User: The target is the ribosome maturation factor RimM from an uncultured Oscillibacter species, possibly just one domain of it. The binder is a nanobody, a single antibody domain that grips mainly through three loops, CDR1 to CDR3. Residues are numbered straight along each chain.
Target sequence: MKLDFVPVGRIAGVHGIRGELRVLPLEGEAEFLTGFKTFYLEGQAVSPVSCRVHKGMALLKLEGVEDRTAAEGLRGKELLVRRANARLPEGEYFDGELIGLDVYDGETGECVGELTRVERYPASKVYTVRGVKEFLVPAVKDAFILGVDLENNRMDIRVWEGLTE
Starting nanobody: QVQLQESGGGLVQAGGSLRLSCAASGQTFSSYIFGWFRQAPGKEREFVALISPRGSTPYYADSVQGRFTISRDNAETTVYLQMNSLKPEDTAVYYCAALVVYVDDKDDIGFYWGQGTQVTVSS

Computed backbone of the complex, before any changes:
Amino acid sequence: MKLDFVPVGRIAGVHGIRGELRVLPLEGEAEFLTGFKTFYLEGQAVSPVSCRVHKGMALLKLEGVEDRTAAEGLRGKELLVRRANARLPEGEYFDGELIGLDVYDGETGECVGELTRVERYPASKVYTVRGVKEFLVPAVKDAFILGVDLENNRMDIRVWEGLTE
Amino acid sequence: QVQLQESGGGLVQAGGSLRLSCAASGQTFSSYIFGWFRQAPGKEREFVALISPRGSTPYYADSVQGRFTISRDNAETTVYLQMNSLKPEDTAVYYCAALVVYVDDKDDIGFYWGQGTQVTVSS
Repeated sequence: MKLDFVPVGRIAGVHGIRGELRVLPLEGEAEFLTGFKTFYLEGQAVSPVSCRVHKGMALLKLEGVEDRTAAEGLRGKELLVRRANARLPEGEYFDGELIGLDVYDGETGECVGELTRVERYPASKVYTVRGVKEFLVPAVKDAFILGVDLENNRMDIRVWEGLTE
Repeated sequence: QVQLQESGGGLVQAGGSLRLSCAASGQTFSSYIFGWFRQAPGKEREFVALISPRGSTPYYADSVQGRFTISRDNAETTVYLQMNSLKPEDTAVYYCAALVVYVDDKDDIGFYWGQGTQVTVSS
């Protein structure tokens, strides 16, 4: 599914007294967050004054967020960017782009269901696919995930014996 | 938990053969998909071969098709990779992997990796 905006961070807390935000990256590492000129917060464009990496999070200063009280009001909210401004390595996608894809058996060409959920587990990211029965697919390139084509709303997977049962 | 230990790596001349073994311990061996992945210096880890839980269905990367054979011995809880007609581009650390997707405990879903065994193919 093509998206105009994608979430890239969640405001997890406040740093200091001058309105700096602790932002948890939702994709990749915190360094990814340092490359954006505009964020969207509750649908409104906001500009970063500074952004630096600290202990796996981004410390983000936004224009107009000047003290701890204003910053605390933002806790729990998501920072989005325009998808066109977010560059991922080739073959990588935001989780929201994957939800709603038709999932196909890459060997037979048969549709086996729709991708409905992306979850993170200690061993792997896992996709939930709703077909005749609901089943789980570890998001591991080549072993399970053969390809993604957002233009045709399609994911191809390797269907192991017993996977869809 | 699944624990995997690779062996059989080493130095071999181009055109030669090598057999890797992967001893698995812990849970029921017969319910897992097993595989081999490899990582050359400066490259991403890549798929080499996978084998179904019952051992009837292998899959291979195009680059090794016809030269490598994956097999499993459920009685010995061991997975093998027979590598024939080796080329210098096969040089890599080879990792055994167990894919656990058929359990009720979602914390166990995913890949479990061995520590790897070095394969070096000289010209």
What does the binding site look like?

Advisor: Everything here, structures and outcomes alike, is computed; nothing has been measured. The modelled site on the target is largely greasy, with Pro138, Val140, Ala143, Phe144 and Trp160 at its heart and Tyr121 and Val126 to one side. Charge sits at its edges, notably Glu161 and Arg158. The starting nanobody covers it mostly with CDR3, while Ile33 from CDR1 and Leu50 and Tyr59 from CDR2 lean on Trp160, and Arg54 forms a salt bridge with Glu161. This start is the first baseline.

User: Take Leu50→Phe + Leu99→Gln. In the baseline, Leu50 in CDR2 touches the target's Ala143 and Trp160, and Leu99 in CDR3 touches Phe144. What happens?

Advisor: The pair is predicted to be tolerated, with binding about unchanged, so the baseline stays. The nanobody shifts in its modelled pose: Phe50 now meets Phe144, and Gln99 rests against Val126 and Pro138. Binder residues Phe111 and Trp113 gain Ala123, while Phe47, Val101 and Lys106 each lose a contact. Gains and losses may simply offset each other.

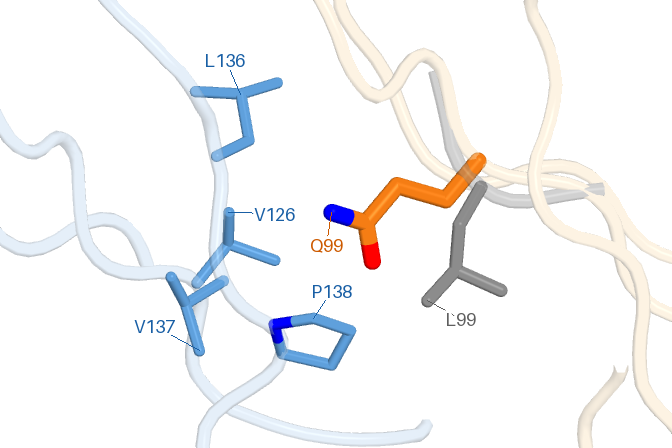
Leu99→Gln, with the old side chain in gray, the new one in orange and the target's Val126, Leu136, Val137 and Pro138 in blue. In every panel, a dashed line is a polar contact in that particular model; only those that persist from model to model count as bonds in the text.

User: Next, Ile33→Val + Tyr59→Val. Ile33 packs against Phe144 and Trp160; Tyr59, late in CDR2, lies on Arg158 and Trp160.

Advisor: This design is predicted to bind more tightly, and it becomes the baseline. Val33 keeps Trp160 and Val59 keeps Arg158, so each swap gives up one contact. In CDR3, though, Val101 trades Pro138 for Trp160 and Leu163. Perhaps the smaller side chains let that loop settle better, but the two swaps can't be separated.

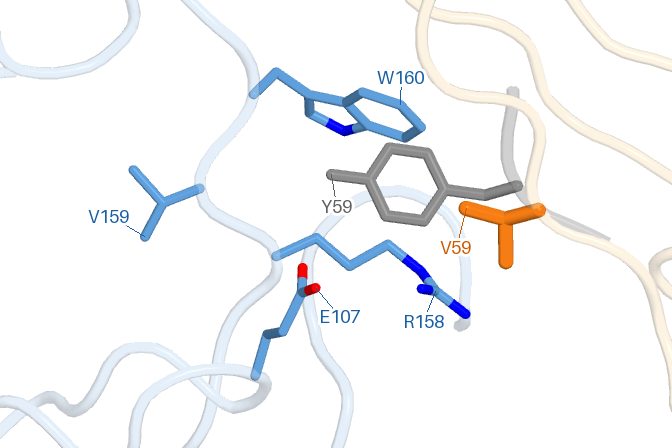
Tyr59→Val, beside the target's Glu107, Arg158, Val159 and Trp160.

User: What about Val59→Tyr + Lys106→Ile? Val59 touches Arg158. Lys106, in CDR3, has a salt bridge with the target's Glu119 and also lies against Tyr121 and Leu136.

Advisor: Together they are computed to be unfavorable, and the baseline is kept. Neither new side chain is placed with confidence, so no replacement contacts can be described. Isoleucine has no charge with which to answer Glu119, which may explain part of the loss; the return of tyrosine at 59 may explain some too.

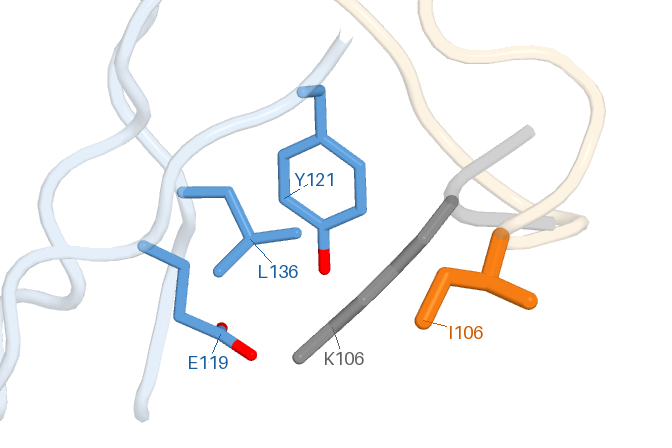
Lys106→Ile, near the target's Glu119, Tyr121 and Leu136.

User: Now two CDR3 swaps, Leu99→Phe + Tyr102→Arg. Leu99 sits on Phe144, and Tyr102 only grazes Gly162 and Glu165.

Advisor: The pair is predicted to be advantageous, and the baseline now carries both. Phe99 spreads over Val140, Ala143 and Phe144, a wider greasy contact than leucine had. Arg102 still only brushes Gly162 and Glu165, though its positive charge should suit the nearby glutamate. The binder's Phe111 also gains Pro138. The larger aromatic ring at 99 is a plausible contributor, but no test isolates it.

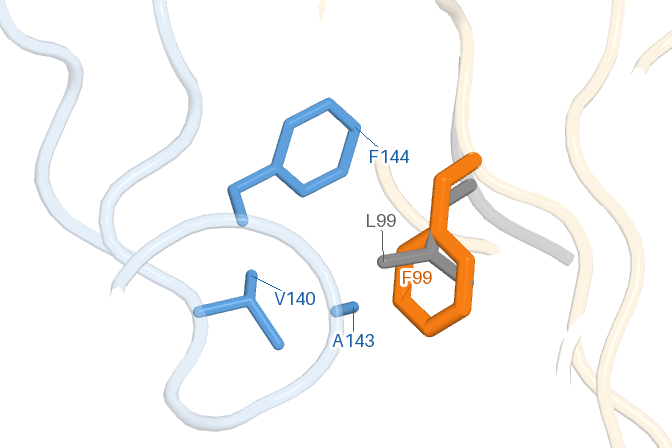
Leu99→Phe, against the target's Val140, Ala143 and Phe144.

User: Phe111→Leu comes alone. Phe111, near the end of CDR3, touches Ala123, Ser124, Pro138 and Val140.

Advisor: This single swap is predicted to bind more tightly, and Leu111 joins the baseline. Leucine keeps Ala123, Pro138 and Val140 and gives up only Ser124. Nearby, Val103 picks up Pro138, and Ile109 picks up Ala123 and Ser124, while Pro53 loses Glu161 and Val59 loses Trp160. The smaller side chain may leave its CDR3 neighbors more room to reach the target.

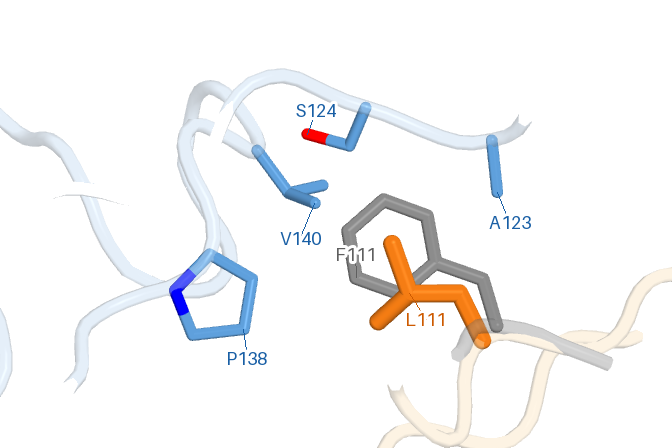
Phe111→Leu, with the target's Ala123, Ser124, Pro138 and Val140.

User: Back in CDR2, consider Leu50→Phe + Val59→Pro. Leu50 now covers Ala143, Arg158 and Trp160, while Val59 touches Arg158.

Advisor: The combination is predicted to be severely damaging, and the baseline is unchanged. Phe50 still finds Ala143, Phe144 and Trp160, but Pro59 holds no steady contact with the target. The pose moves, and Val101 swaps Trp160, Gly162 and Leu163 for Pro138 alone. Proline's rigid ring restricts the backbone, so it is a reasonable suspect, though the pair leaves this unproven.

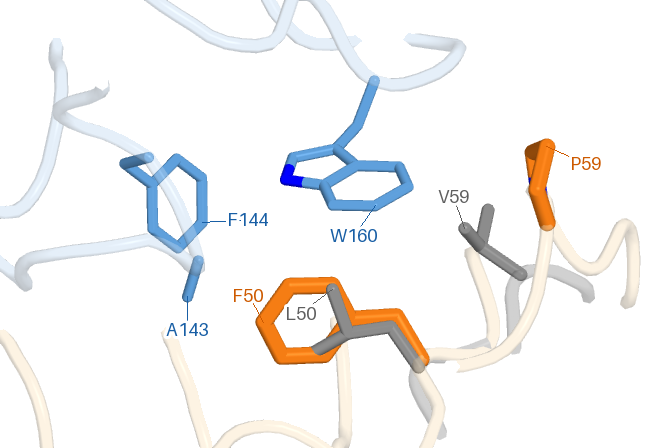
Leu50→Phe and Val59→Pro, near the target's Ala143, Phe144 and Trp160.

User: Then Gly110→Tyr, in CDR3. The glycine has no steady contact with the target.

Advisor: On this baseline the swap is predicted to bind more weakly, so glycine stays. Tyr110 finds no steady contact either. Meanwhile Val103 loses Pro138, and Ile109 loses Ala123 and Ser124. A bulky side chain with no place on the target may be disturbing its neighbors.

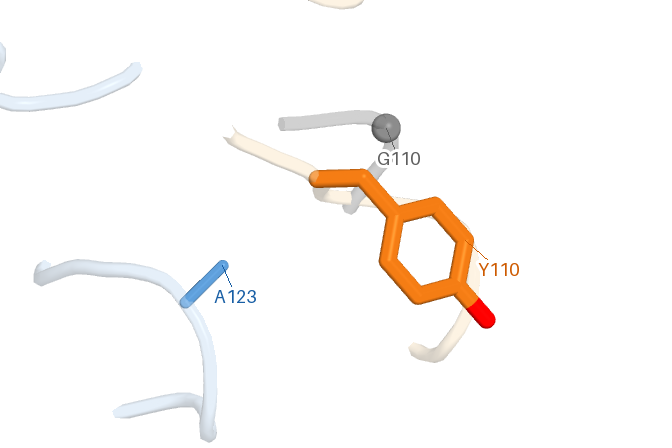
Gly110→Tyr, near the target's Ala123.

User: How about Val101→Leu + Leu111→Phe? Val101 touches Trp160, Gly162 and Leu163; Leu111 touches Ala123, Pro138 and Val140.

Advisor: Computed to be unfavorable, the pair is dropped. Leu101 turns to Pro138 and Phe144, and Phe111 reaches Ser124 and Val140. Phe99 loses Ala143, Val103 loses Pro138 and Lys106 loses Tyr121, against small gains by Phe37 and Ile109. The larger side chains may crowd the loop, which would agree with leucine having done better than phenylalanine at 111 earlier.

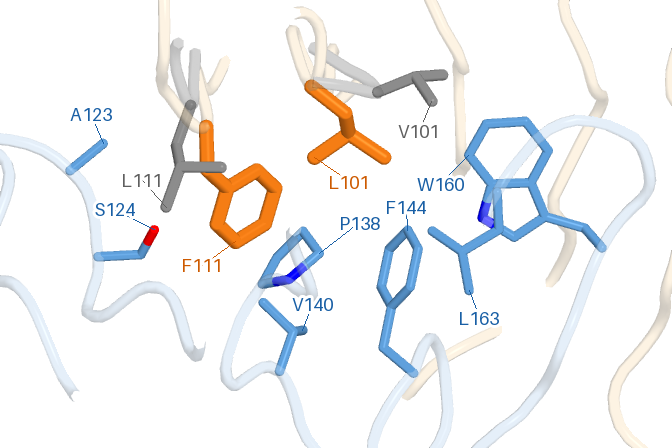
Val101→Leu and Leu111→Phe, among the target's Ala123, Ser124, Pro138, Val140, Phe144, Trp160 and Leu163.

User: Val33→Thr + Pro53→Lys brings in polar groups. Val33, in CDR1, packs on Trp160, and Pro53, in CDR2, has no steady contact.

Advisor: This design is predicted to bind more weakly, and the baseline holds. Thr33 keeps Trp160 and even adds a hydrogen bond to it, while Lys53 stays without steady contact. Ser52 gains a hydrogen bond to Glu161. However, the pose shifts: Phe99 loses Val140 and Ala143, and Val101 loses Trp160. The new polar contacts probably don't repay that lost greasy packing.

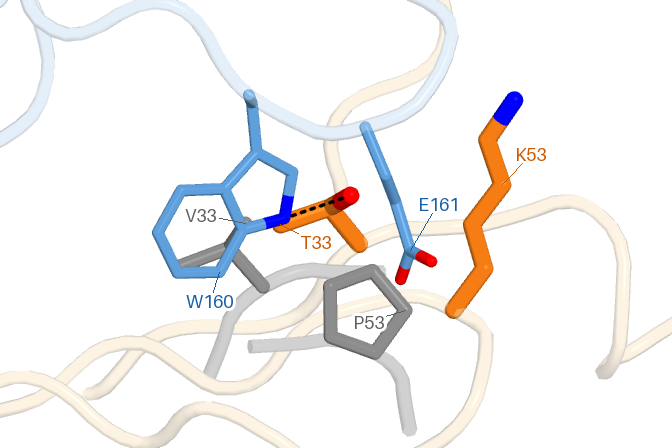
Val33→Thr and Pro53→Lys, near the target's Trp160 and Glu161.

User: Arg102→Leu + Lys106→Ile goes the other way, removing two charges from CDR3. Arg102 has a hydrogen bond to the backbone of Gly162. Lys106 pairs with Glu119 and lies on Tyr121, though the target's Arg117, of like charge, is close.

Advisor: The swaps are together predicted to be damaging, so both charged residues remain. Leu102 packs on Gly162, and Ile106 on Tyr121 and Leu136, but the hydrogen bond and salt bridge are gone. Val103 also loses Pro138, and Ile109 loses Ala123 and Ser124. Greasy contact seems a poor substitute for the polar pairing here.

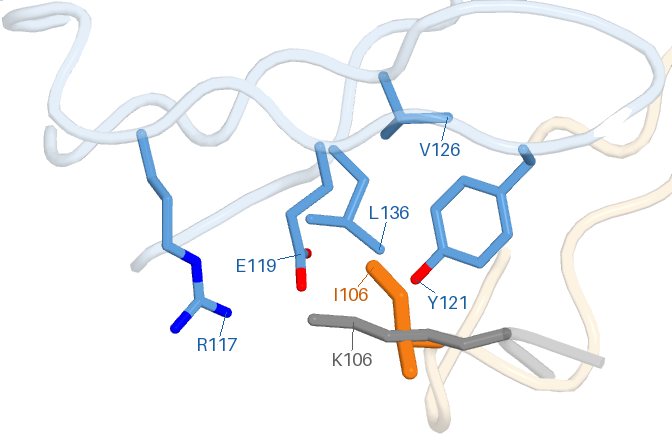
Lys106→Ile, near the target's Arg117, Glu119, Tyr121, Val126 and Leu136.

User: And Leu50→Val on its own? Leu50 touches Ala143, Arg158 and Trp160.

Advisor: It is computed to be unfavorable, and leucine is retained. Val50 keeps Ala143 and Trp160 but no longer reaches Arg158. The CDR3 contacts of Val103 with Pro138, and of Ile109 with Ala123 and Ser124, disappear as well. The shorter side chain likely fills this spot less fully.

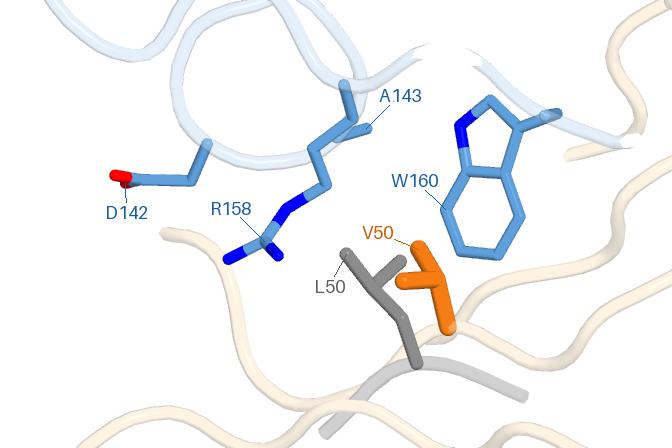
Leu50→Val, near the target's Asp142, Ala143, Arg158 and Trp160.

User: Now Ile109→Asp + Gly110→Tyr. Ile109 packs on Tyr121, Ala123, Ser124 and Val126, while Gly110 still has no steady contact.

Advisor: The pair is predicted to bind more tightly and becomes the new baseline. Asp109 rests on Pro122 and Ala123, and its side chain hydrogen-bonds to the backbone of Ala123. Tyr110 now packs on Tyr121, Val126, Leu136 and Pro138. Val101 and Val103 lose some contacts, while Phe37, Pro53 and Arg54 gain some. Tyrosine at 110 did poorly beside Ile109, so its value appears to depend on its neighbor; perhaps aspartate leaves the greasy patch free for the ring.

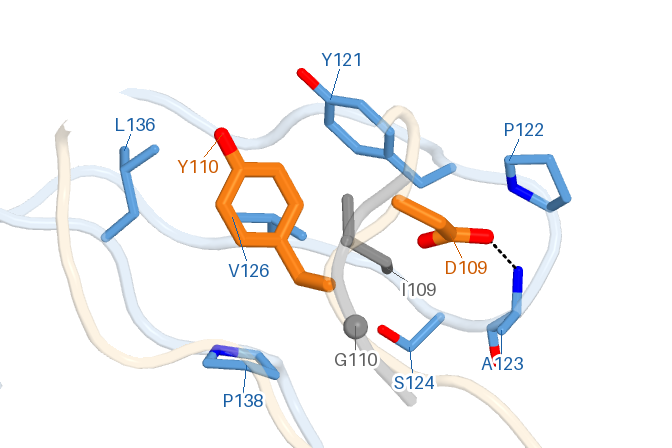
Ile109→Asp and Gly110→Tyr, among the target's Tyr121, Pro122, Ala123, Ser124, Val126, Leu136 and Pro138.

User: With that in place, try Val103→Tyr. Val103, in CDR3, touches Phe135.

Advisor: The swap is predicted to be neutral, so the baseline stays as it is. Tyr103 simply exchanges Phe135 for Leu136. One modest greasy contact replaces another, which may be why little changes.

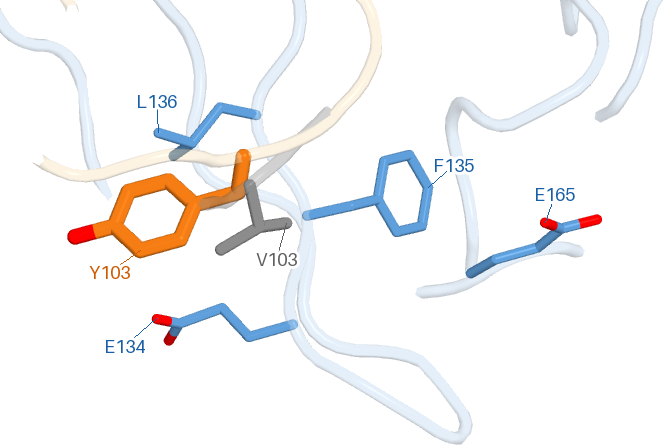
Val103→Tyr, near the target's Glu134, Phe135, Leu136 and Glu165.

User: Arg54→Gly looks more drastic. In CDR2, Arg54 packs on Glu161, forms a salt bridge with it and hydrogen-bonds to it through its own backbone.

Advisor: Even so, it is predicted to be tolerated, with binding about level, and the baseline keeps its arginine. Gly54 loses the packing and the salt bridge but retains the backbone hydrogen bond. The side chain's contribution may therefore be small, though the contacts alone would have suggested a cost.

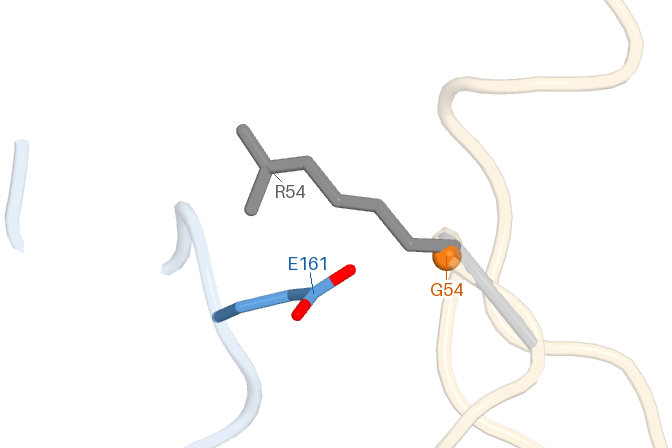
Arg54→Gly, beside the target's Glu161.

User: Consider Arg102→Phe + Asp108→Met in CDR3. In this baseline Arg102 only skims Gly162 and Glu165, and Asp108 only skims Tyr121.

Advisor: Predicted to bind more weakly, this design is set aside. Phe102 has no steady contact, Met108 still just skims Tyr121, and Tyr110 loses Pro138. Losing a positive charge near Glu165 may matter, but contacts this light can't settle which swap is responsible.

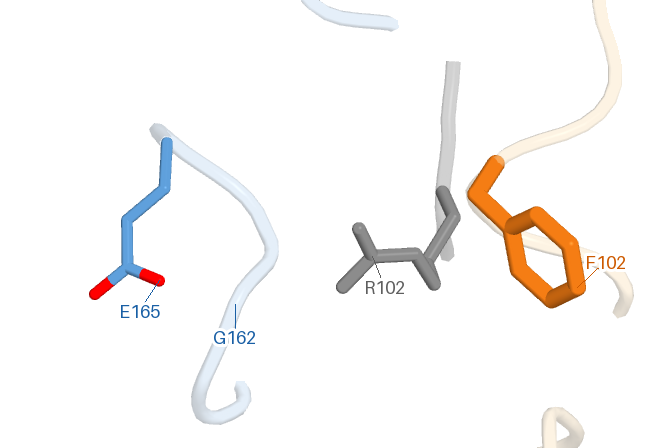
Arg102→Phe, near the target's Gly162 and Glu165.

User: And Arg102→Ser + Asp109→Gly? Arg102 has the same light contacts; Asp109 packs on Pro122 and Ala123 and hydrogen-bonds to the backbone of Ala123.

Advisor: That is predicted to be highly damaging, and the baseline stands. Ser102 and Gly109 merely graze Leu136 and Tyr121, respectively. Phe99 loses Ala143, Val101 loses Phe144 and Tyr110 loses Pro138, despite new contacts from Phe37, Phe47 and Ser56. Glycine has no side chain to replace aspartate's hydrogen bond, a likely part of the cost.

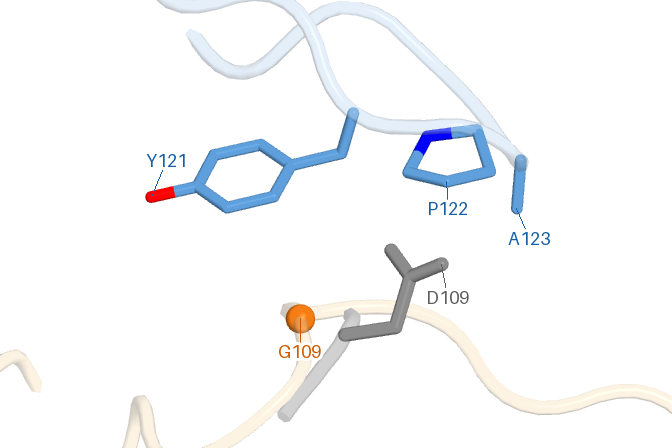
Asp109→Gly, near the target's Tyr121, Pro122 and Ala123.

User: Which design is best overall, then?

Advisor: The one carrying Ile33→Val, Tyr59→Val, Leu99→Phe, Tyr102→Arg, Ile109→Asp, Gly110→Tyr and Phe111→Leu. It is predicted to bind much more tightly than the start, with moderate confidence in the modelled interface. Whether it truly binds is unknown.
Best design: QVQLQESGGGLVQAGGSLRLSCAASGQTFSSYVFGWFRQAPGKEREFVALISPRGSTPVYADSVQGRFTISRDNAETTVYLQMNSLKPEDTAVYYCAAFVVRVDDKDDDYLYWGQGTQVTVSS

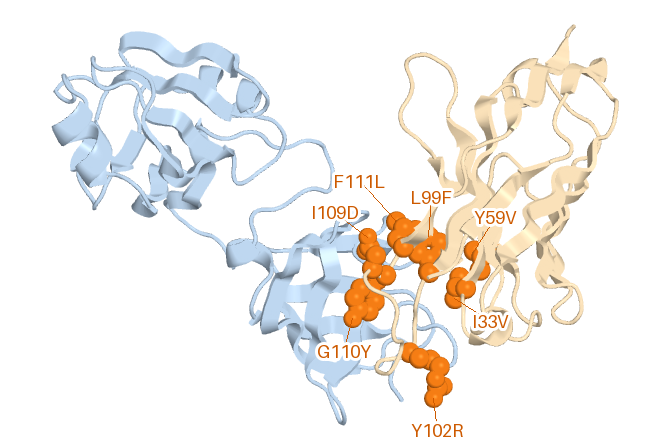
The whole complex, with the target in pale blue, the nanobody in pale orange and the side chains that differ from the start as orange spheres.

User: What does this target want from a binder?

Advisor: The predictions favor a well-fitted greasy core with a few polar contacts around it. Leu50 should stay: shortening it to valine alone is unfavorable. Val33 and Val59 suit the area around Trp160 and Arg158, while proline at 59 is best avoided, though it was only seen with another swap. In CDR3, an aromatic at 99 appears to suit Val140, Ala143 and Phe144, and leucine at 111 is favored over the bulkier phenylalanine.

Positions 109 and 110 work as a unit. Aspartate reaches the backbone of Ala123, and tyrosine covers Tyr121, Val126, Leu136 and Pro138; tyrosine beside Ile109 is unfavorable, and so, in a paired test, is glycine at 109. Arginine at 102 and lysine at 106 look worth keeping near Glu165 and Glu119, since every design that replaces them with an uncharged residue fares worse, though always alongside a second swap. Positions 54 and 103 look more forgiving. Above all, the predictions warn against swaps that add a local contact but pull Phe99, Val101 or their neighbors off the greasy center.